User: Which surface does this antibody Fv cover on its target, the GreA/GreB C-terminal domain-containing protein from Candidatus Buchananbacteria?

Target: MFNKSNKINIGDKVLVVVNGEAQELEIVDSPVGDPKKSKISFLTPLAQAILGKGYPSRVTVKLPNGNNLECQLIKPILT

Starting Fv: VH: EVQLVESGGGLVQPGGSLRLSCAASGFTFRGSLISWVRQAPGKGLEWVASIVIFNGRTDYADSVKGRFTISADTSKNTAYLQMNSLRAEDTAVYYCARYQSPPSLDVLWGQGTLVTVSS VL: DIQMTQSPSSLSASVGDRVTITCRASQDIDNYLAWYQQKPGKAPKLLIYSADTLQSGVPSRFSGSGSGTDFTLTISSLQPEDFATYYCQQLKGSPFTFGQGTKVEIK

Predicted structure:
């Protein structure tokens, strides 16, 4: 019925794997996140690197401190 | 030194046009939401328009939609507000504000530039 | 559009008083609320975001509370430099609307 885009959009939950550790994040349509609820602002370097990407993907996130973060993007299996 | 400087305000007749500029110094716009917020004399703050720098998404208040256009030139580290078909009720101080989220919310404001729409 | 209504529109208080300003959203904005202070002739200054998180450099006498539709800014012991107008802004979604403001005057 639906051929949904496999591109990451605002409101999506994404499994982000860093150094073998997976974290489920939600991208919110606000300049403010809520890290205690695993919500990141669409303005964060991470959100900007992953919005519009497909699954699976590898992305490099350039952090404000000059360091790079290497991430794998995995689509969560939710029912 | 991180700052925003607005310019381009002035006196204009109804139906006229002005272009405001918001120049960033000490940082780049990358990763930002840039907003124009206005304040009529003796009145409160009114959000006018915003642009998301990384993808160019724009949003406008209903009161200015179709008359105002927000844009950005990242090579010049400058955002713009093109104001057409100006009305007396557009008279205000226009602030540029930059929203950033890492690791906490940061909102940087310019000093404001006055726009007066009067016959 | 989300409408933000502040109460009161103005108030007078003495130094040392506890001051409470409220902000009501026309629909659920979770905790996506910011509070600003504005002094005459100056740009606004961010005090609080995410309803209750104090911005760096803001005195601890300022605090915020609430979620959903009802929010409060509290100044626990009013100081002379707190004479200003205070605004809330919802950051749930564009248009990122402001409340109409609350003017705090020192008696």
């Amino acid at each position: 019925m639906f051929n949904k885009s496999n591109k990451i959009n605002i409101g999506d939950k994404v499994l982000v794997v860093v150094n073998g550790e997976a974290q489920e994040l939600e991208i919110v349509d606000s300049p403010v996140g809520d890290p205690k609820k695993s919500k990141i602002s669409f303005l964060t370097p991470l959100a900007q690197a992953i919005l519009g990407k497909g699954y699976p993907s590898r992305v490099t996130v350039k952090l404000p401190n000059g360091n790079n973060l290497e991430c794998q993007l995995i689509k969560p299996i939710l029912t | 030194e991180v700052q925003l400087v607005e310019s381009g305000g002035g006196l204009v007749q109804p139906g006229g046009s002005l272009r405001l500029s918001c120049a960033a110094s000490g940082f780049t716009f990358r990763g930002s939401l840039i907003s124009w917020v206005r304040q009529a004399p003796g009145k409160g703050l009114e959000w006018v328009a915003s642009i998301v720098i990384f993808n160019g998404r724009t949003d406008y208040a209903d009161s200015v939609k179709g008359r105002f256009t927000i844009s950005a030139d990242t090579s010049k580290n400058t955002a713009y507000l093109q104001m057409n078909s100006l009305r007396a009720e557009d008279t205000a101080v226009y602030y540029c504000a930059r929203y950033q989220s890492p690791p906490s919310l940061d909102v940087l404001w310019g000093q404001g530039t006055l726009v007066t729409v009067s016959s | 559009d989300i409408q933000m209504t502040q109460s009161p529109s103005s108030l007078s208080a003495s130094v040392g008083d506890r001051v409470t300003i409220t902000c009501r959203a026309s629909q659920d904005i979770d905790n996506y609320l910011a509070w600003y202070q504005q002094k005459p002739g100056k740009a606004p200054k961010l005090l609080i975001y995410s309803a209750d998180t104090l911005q760096s450099g803001v005195p601890s006498r300022f605090s915020g509370s609430g979620s959903g539709t009802d929010f409060t800014l509290t100044i626990s012991s009013l100081q002379p430099e707190d004479f200003a107008t205070y605004y809330c802004q919802q950051l749930k979604g564009s248009p990122f609307t402001f409340g109409q403001g609350t003017k705090v005057e020192i008696k």

Model: Mostly loops. VH CDR-H3 and the VL loops gather around target S30, P31 and V32, while CDR-H1 and CDR-H2 reach target D29, F42, L43, Q48 and L51. Numbering is sequential along each chain. All structures and binding outcomes here are computed, not measured.

User: My budget only covers mutants predicted to improve binding. Does VH Y99R with VL L91F qualify?

Model: It doesn't; predicted binding falls sharply. In the starting design, VH Y99 (CDR-H3) and VL L91 (CDR-L3) both touch target P31, and L91's backbone hydrogen-bonds to target S30. The mutant has no reliable pose. Added charge or bulk may disturb the fit around the proline.

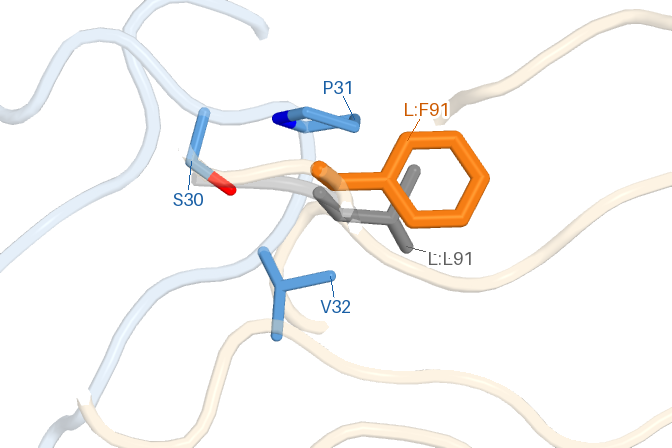
VL L91F, laid onto the earlier pose, by target S30, P31 and V32, with the old side chain gray, the new orange and the target blue. These views use one predicted model apiece and draw its polar contacts as dashes; some don't hold up in repeat predictions, and the text doesn't count them.

User: Is VH S32P expected to bind worse than the running best?

Model: Yes, worse. This CDR-H1 serine only grazes target L43, so lost contact explains little. The mutant cannot be placed confidently, perhaps because proline distorts the loop.

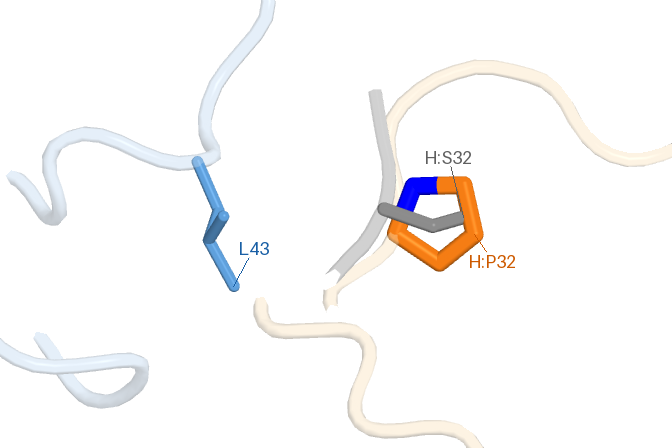
VH S32P by target L43.

User: Tag the prediction for VH R57F/S101T: better, worse or tie?

Model: Worse, by a lot. VH R57 (CDR-H2) forms a salt bridge with target D29, and VH S101 (CDR-H3) hydrogen-bonds to the target P31 backbone. Phenylalanine cannot pair with an acid, but with two substitutions and an uncertain pose, the cause stays open.

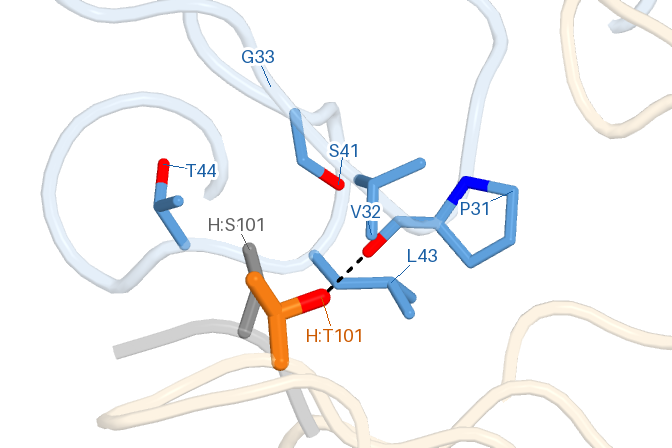
VH S101T by target P31–G33, S41, L43 and T44.

User: Does VH L105P earn a place in the budget?

Model: No, predicted binding drops. This CDR-H3 leucine rests against target P31 and V32. Proline has less reach and constrains the backbone, which may explain why no dependable pose emerges.

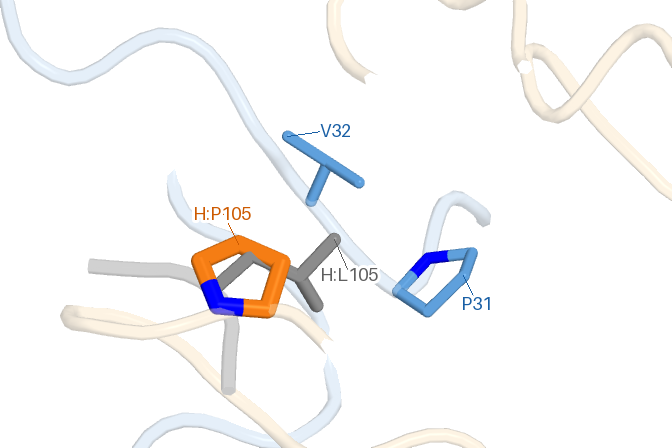
VH L105P by target P31 and V32.

User: Would VH F54G with VL F96L bind worse?

Model: Yes, it is predicted to. VH F54 (CDR-H2) covers target Q48 and L51, and VL F96 (CDR-L3) meets target P31. The mutant's placement is uncertain; losing either ring plausibly costs nonpolar packing.

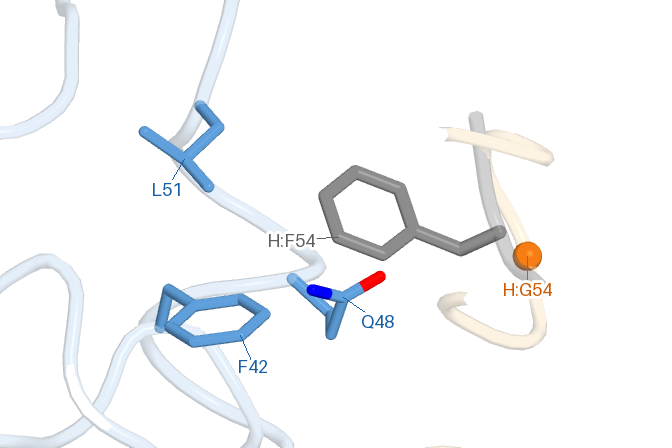
VH F54G by target F42, Q48 and L51.

User: Which tag does VH S101N get?

Model: Better, in the prediction. Asparagine keeps serine's hydrogen bond to the target P31 backbone and also touches target L43 and T44, so it seems to fill more space while remaining a donor. VH P103 picks up target P64, while VH F54 loses Q48. This becomes the running best.

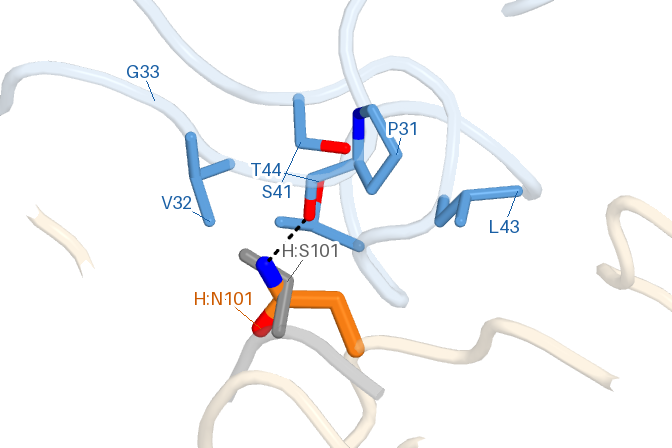
VH S101N by target P31–G33, S41, L43 and T44.

User: Is VH N101Q with VL Y32I worth funding?

Model: No, computed binding drops steeply. The longer glutamine bonds to the target G33 backbone instead of P31 and loses L43 and T44. In CDR-L1, VL Y32 spans target S30, V32, G33 and D34, whereas isoleucine reaches only V32. Either loss could matter.

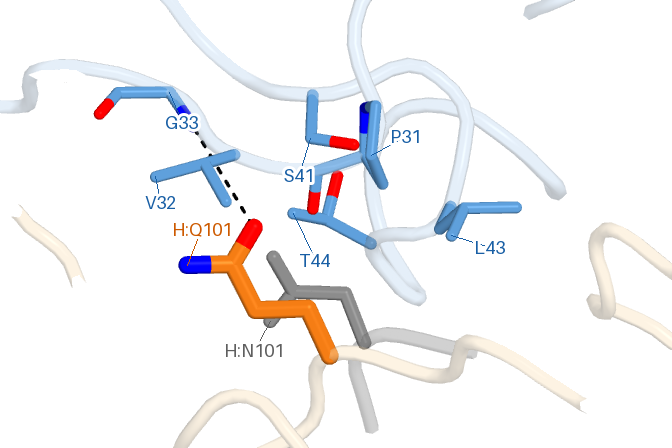
VH N101Q by target P31–G33, S41, L43 and T44.

User: Does VH L33R/P103I fall below the running best?

Model: Yes, far below in predicted binding. VH L33 (CDR-H1) lies against target L43, and VH P103 (CDR-H3) against P64. No trustworthy pose remains. Arginine may suit that greasy spot poorly, or the loop may need its proline.

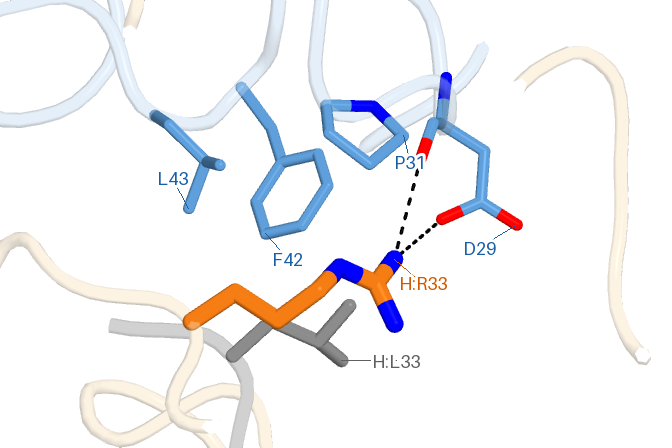
VH L33R by target D29, P31, F42 and L43.

User: Better, worse or tie for VH L33A with VL Y32P?

Model: Much worse, as modelled. Alanine touches target F42 instead of L43, and proline keeps only target V32 of tyrosine's contacts. VL D30 also comes near target D34, so repulsion may compound the thinner packing.

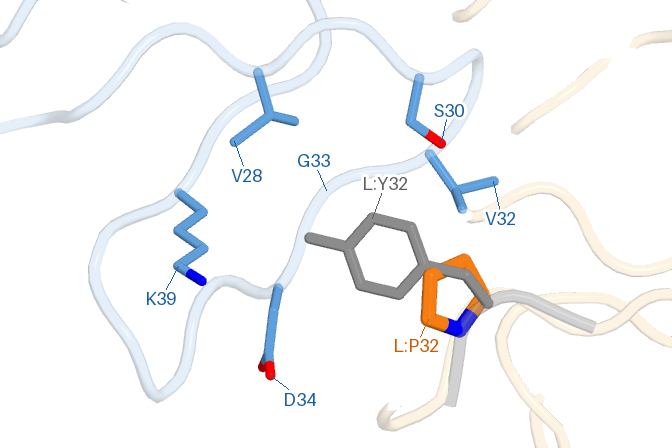
VL Y32P by target V28, S30, V32–D34 and K39.

User: Does VH F54R/Y99V make the budget?

Model: It doesn't; expected binding goes down. Arginine keeps phenylalanine's contact with target L51 and adds a hydrogen bond to its backbone. Valine meets target L43 but gives up tyrosine's contact with P31, possibly the costlier change.

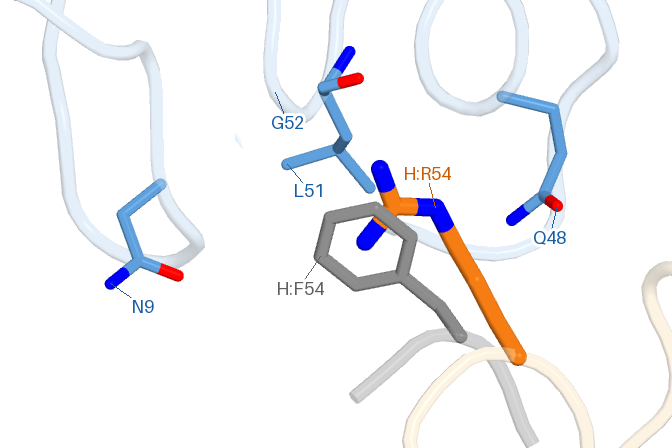
VH F54R by target N9, Q48, L51 and G52.

User: Is VH G31S/P102F worse than the running best?

Model: No, it's predicted to be better. Both old residues only skim the target. In CDR-H1, VH S31 now hydrogen-bonds through its backbone to target Q48. In CDR-H3, VH F102 settles against target P45, L63 and P64, a nonpolar patch suited to a ring, although VH P103 loses P64. Both substitutions carry forward, with the credit undivided.

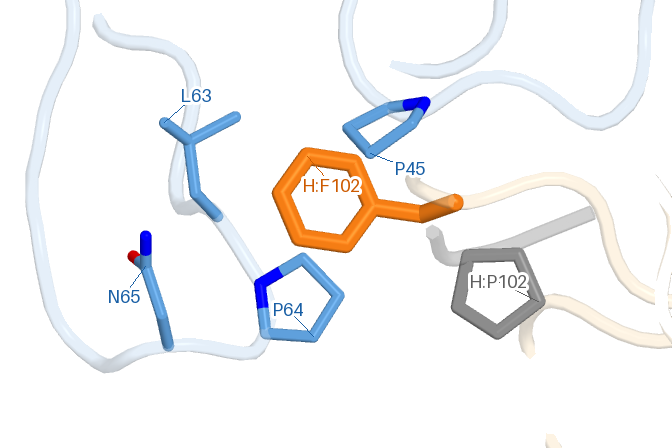
VH P102F by target P45 and L63–N65.

User: How would you tag VH S31R/N55M?

Model: Better, by prediction. Arginine retains the backbone bond to target Q48, lies along P45 and Q48, and hydrogen-bonds to the target K62 backbone. In CDR-H2, methionine reaches hydrophobic target I10, where asparagine had no lasting contact. Either extra reach could help, and both join the running best.

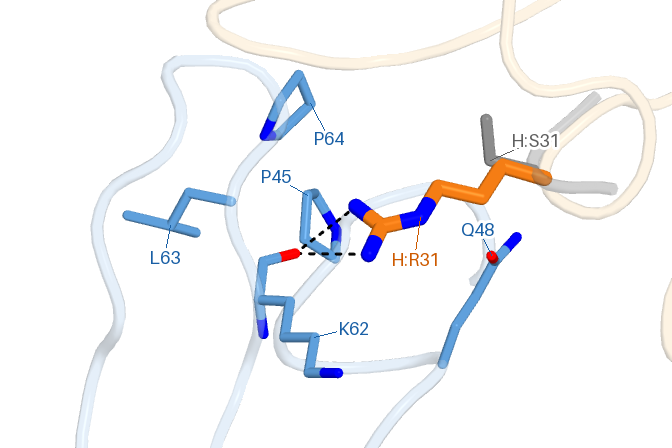
VH S31R by target P45, Q48 and K62–P64.

User: Should I spend on VH L33Q/F102V?

Model: No, predicted binding is much weaker. Glutamine still meets target L43, but is more polar than leucine. Valine keeps target P45 and P64 while losing the ring's contacts with L63 and N65, and VH R31 loses its bond to K62. That patch may be underfilled.

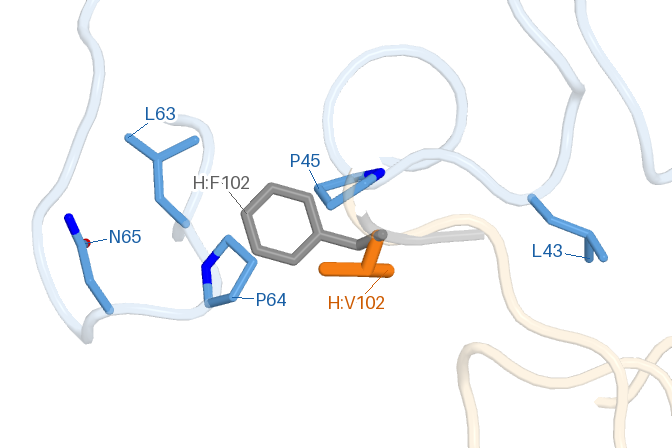
VH F102V by target L43, P45 and L63–N65.

User: Is VH R31Y/R57Y a step down?

Model: Yes, a large predicted one. VH Y31 holds target Q48 but loses P45 and K62. VH Y57 trades the salt bridge with target D29 for a hydrogen bond to N9 and contact with I10, which apparently fail to make up the losses.

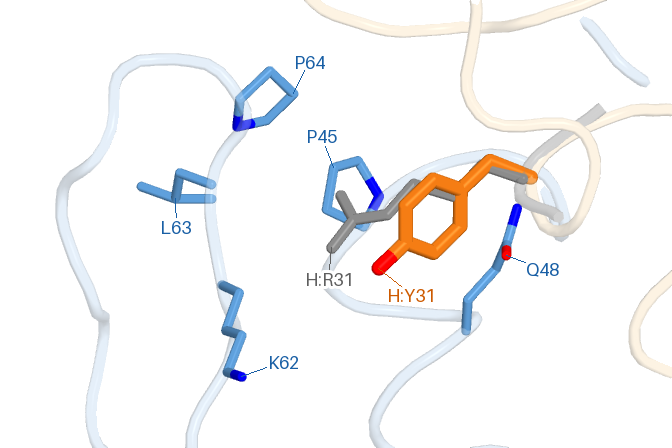
VH R31Y by target P45, Q48 and K62–P64.

User: And the tag for VH R31Y/R57K?

Model: Worse, though the computed drop is smaller. Here VH Y31 keeps the bonds to target Q48 and K62 and touches P64 instead of P45. Lysine makes no stable contact despite its charge, suggesting that target D29 needs arginine's reach and geometry. R31Y may also contribute.

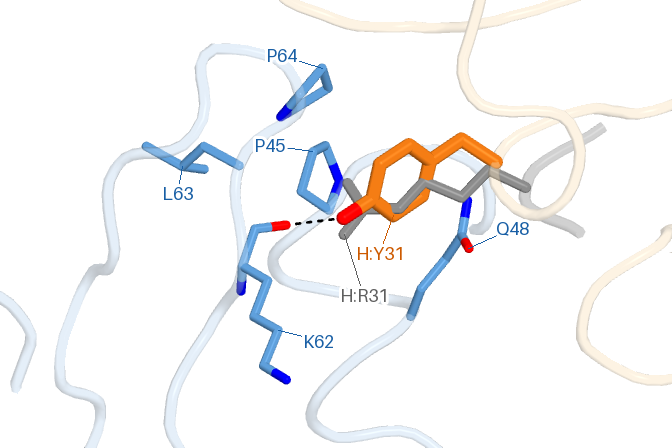
VH R31Y by target P45, Q48 and K62–P64.

User: Does VH F54Y with VL K92I qualify for the budget?

Model: It doesn't; predicted binding is flat. Tyrosine keeps target Q48 and L51, exchanging packing against F42 for a hydrogen bond to its backbone. VL position 92 (CDR-L3) stays marginal with either side chain. VL D30 gains a salt bridge with target K37 but also approaches D34, so the effects may cancel.

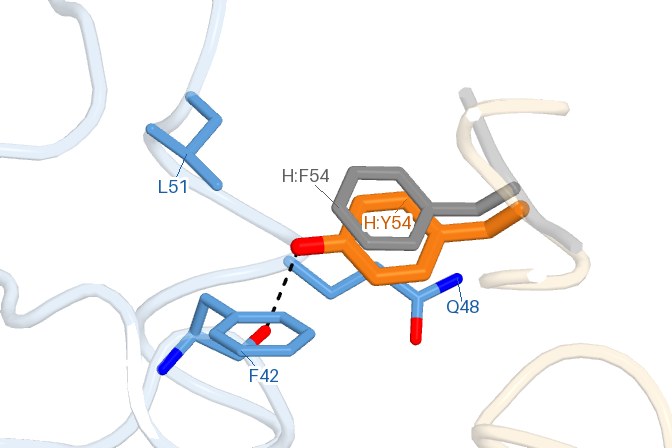
VH F54Y by target F42, Q48 and L51.

User: Does VH F54Y/N101I bind worse?

Model: Yes, far worse in the prediction, with no credible pose. Isoleucine's side chain cannot make asparagine's hydrogen bond to target P31, and its branching may fit poorly by S41, L43 and T44. Since F54Y appears tolerated in the previous mutant, N101I is the likelier cause.

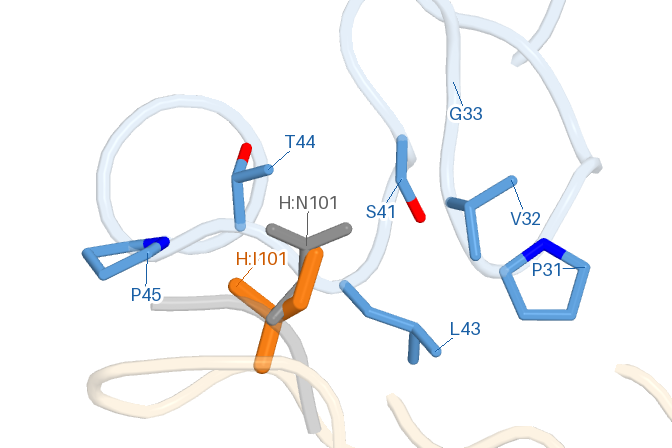
VH N101I by target P31–G33, S41 and L43–P45.

User: Better, worse or tie for VH F54Y with VL Y32R?

Model: A predicted tie. VH Y54 again bonds to the target F42 backbone and covers Q48 and L51. VL R32 swaps tyrosine's contact with target S30 for packing and a backbone-directed hydrogen bond at V32, perhaps offset by the like charge of nearby target K39. The running best stays.

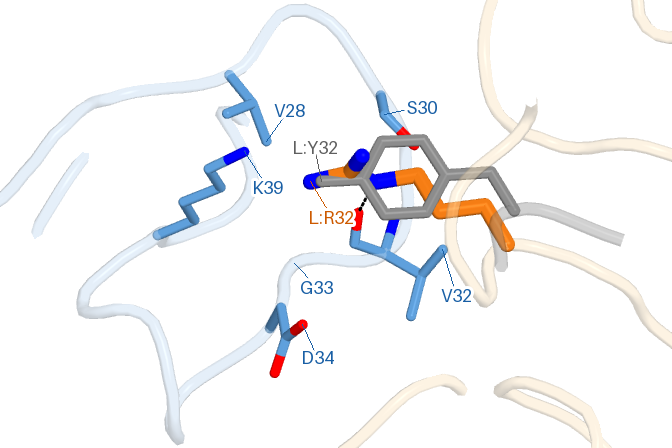
VL Y32R by target V28, S30, V32–D34 and K39.

User: Which design comes out best overall?

Model: VH G31R/N55M/S101N/P102F with VL unchanged. It is predicted to bind far better than the start, with a confidently modelled interface.

Final Fv: VH: EVQLVESGGGLVQPGGSLRLSCAASGFTFRRSLISWVRQAPGKGLEWVASIVIFMGRTDYADSVKGRFTISADTSKNTAYLQMNSLRAEDTAVYYCARYQNFPSLDVLWGQGTLVTVSS VL: DIQMTQSPSSLSASVGDRVTITCRASQDIDNYLAWYQQKPGKAPKLLIYSADTLQSGVPSRFSGSGSGTDFTLTISSLQPEDFATYYCQQLKGSPFTFGQGTKVEIK

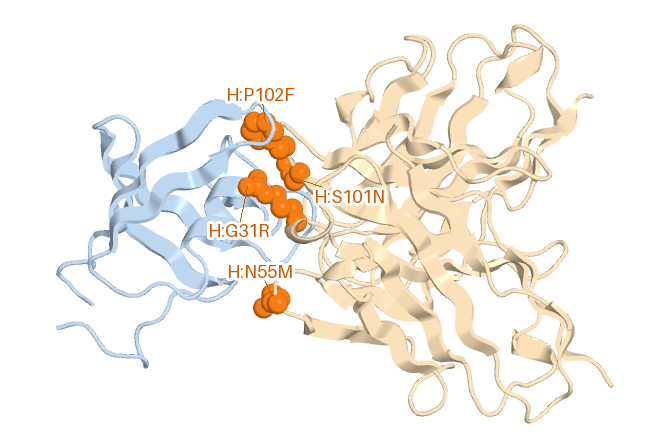
The final complex, with the target pale blue, the binder pale orange and side chains that differ from the start as orange spheres.

User: What does this target want from a binder?

Model: The predictions favor surrounding target P31 with aromatic and aliphatic side chains: VH Y99 and L105, and VL L91 and F96. At VH 101 they favor a compact hydrogen-bond donor for the P31 backbone, with asparagine over serine the only gain isolated to one substitution.

Further out, they favor VH R57 for target D29, leucine at VH 33 for L43, and a ring at VH 54 for Q48 and L51. They also favor extending the interface, with VH F102 on target P45, L63 and P64, VH R31 reaching Q48 and K62, and VH M55 on I10. VL 32 appears to accept tyrosine or arginine.

They argue against proline at VH 32 or 105. Less certainly, because the substitutions come in pairs, they disfavor longer or branched residues at VH 101, replacing VH R57 even with lysine, and shrinking the nonpolar contacts or making them polar.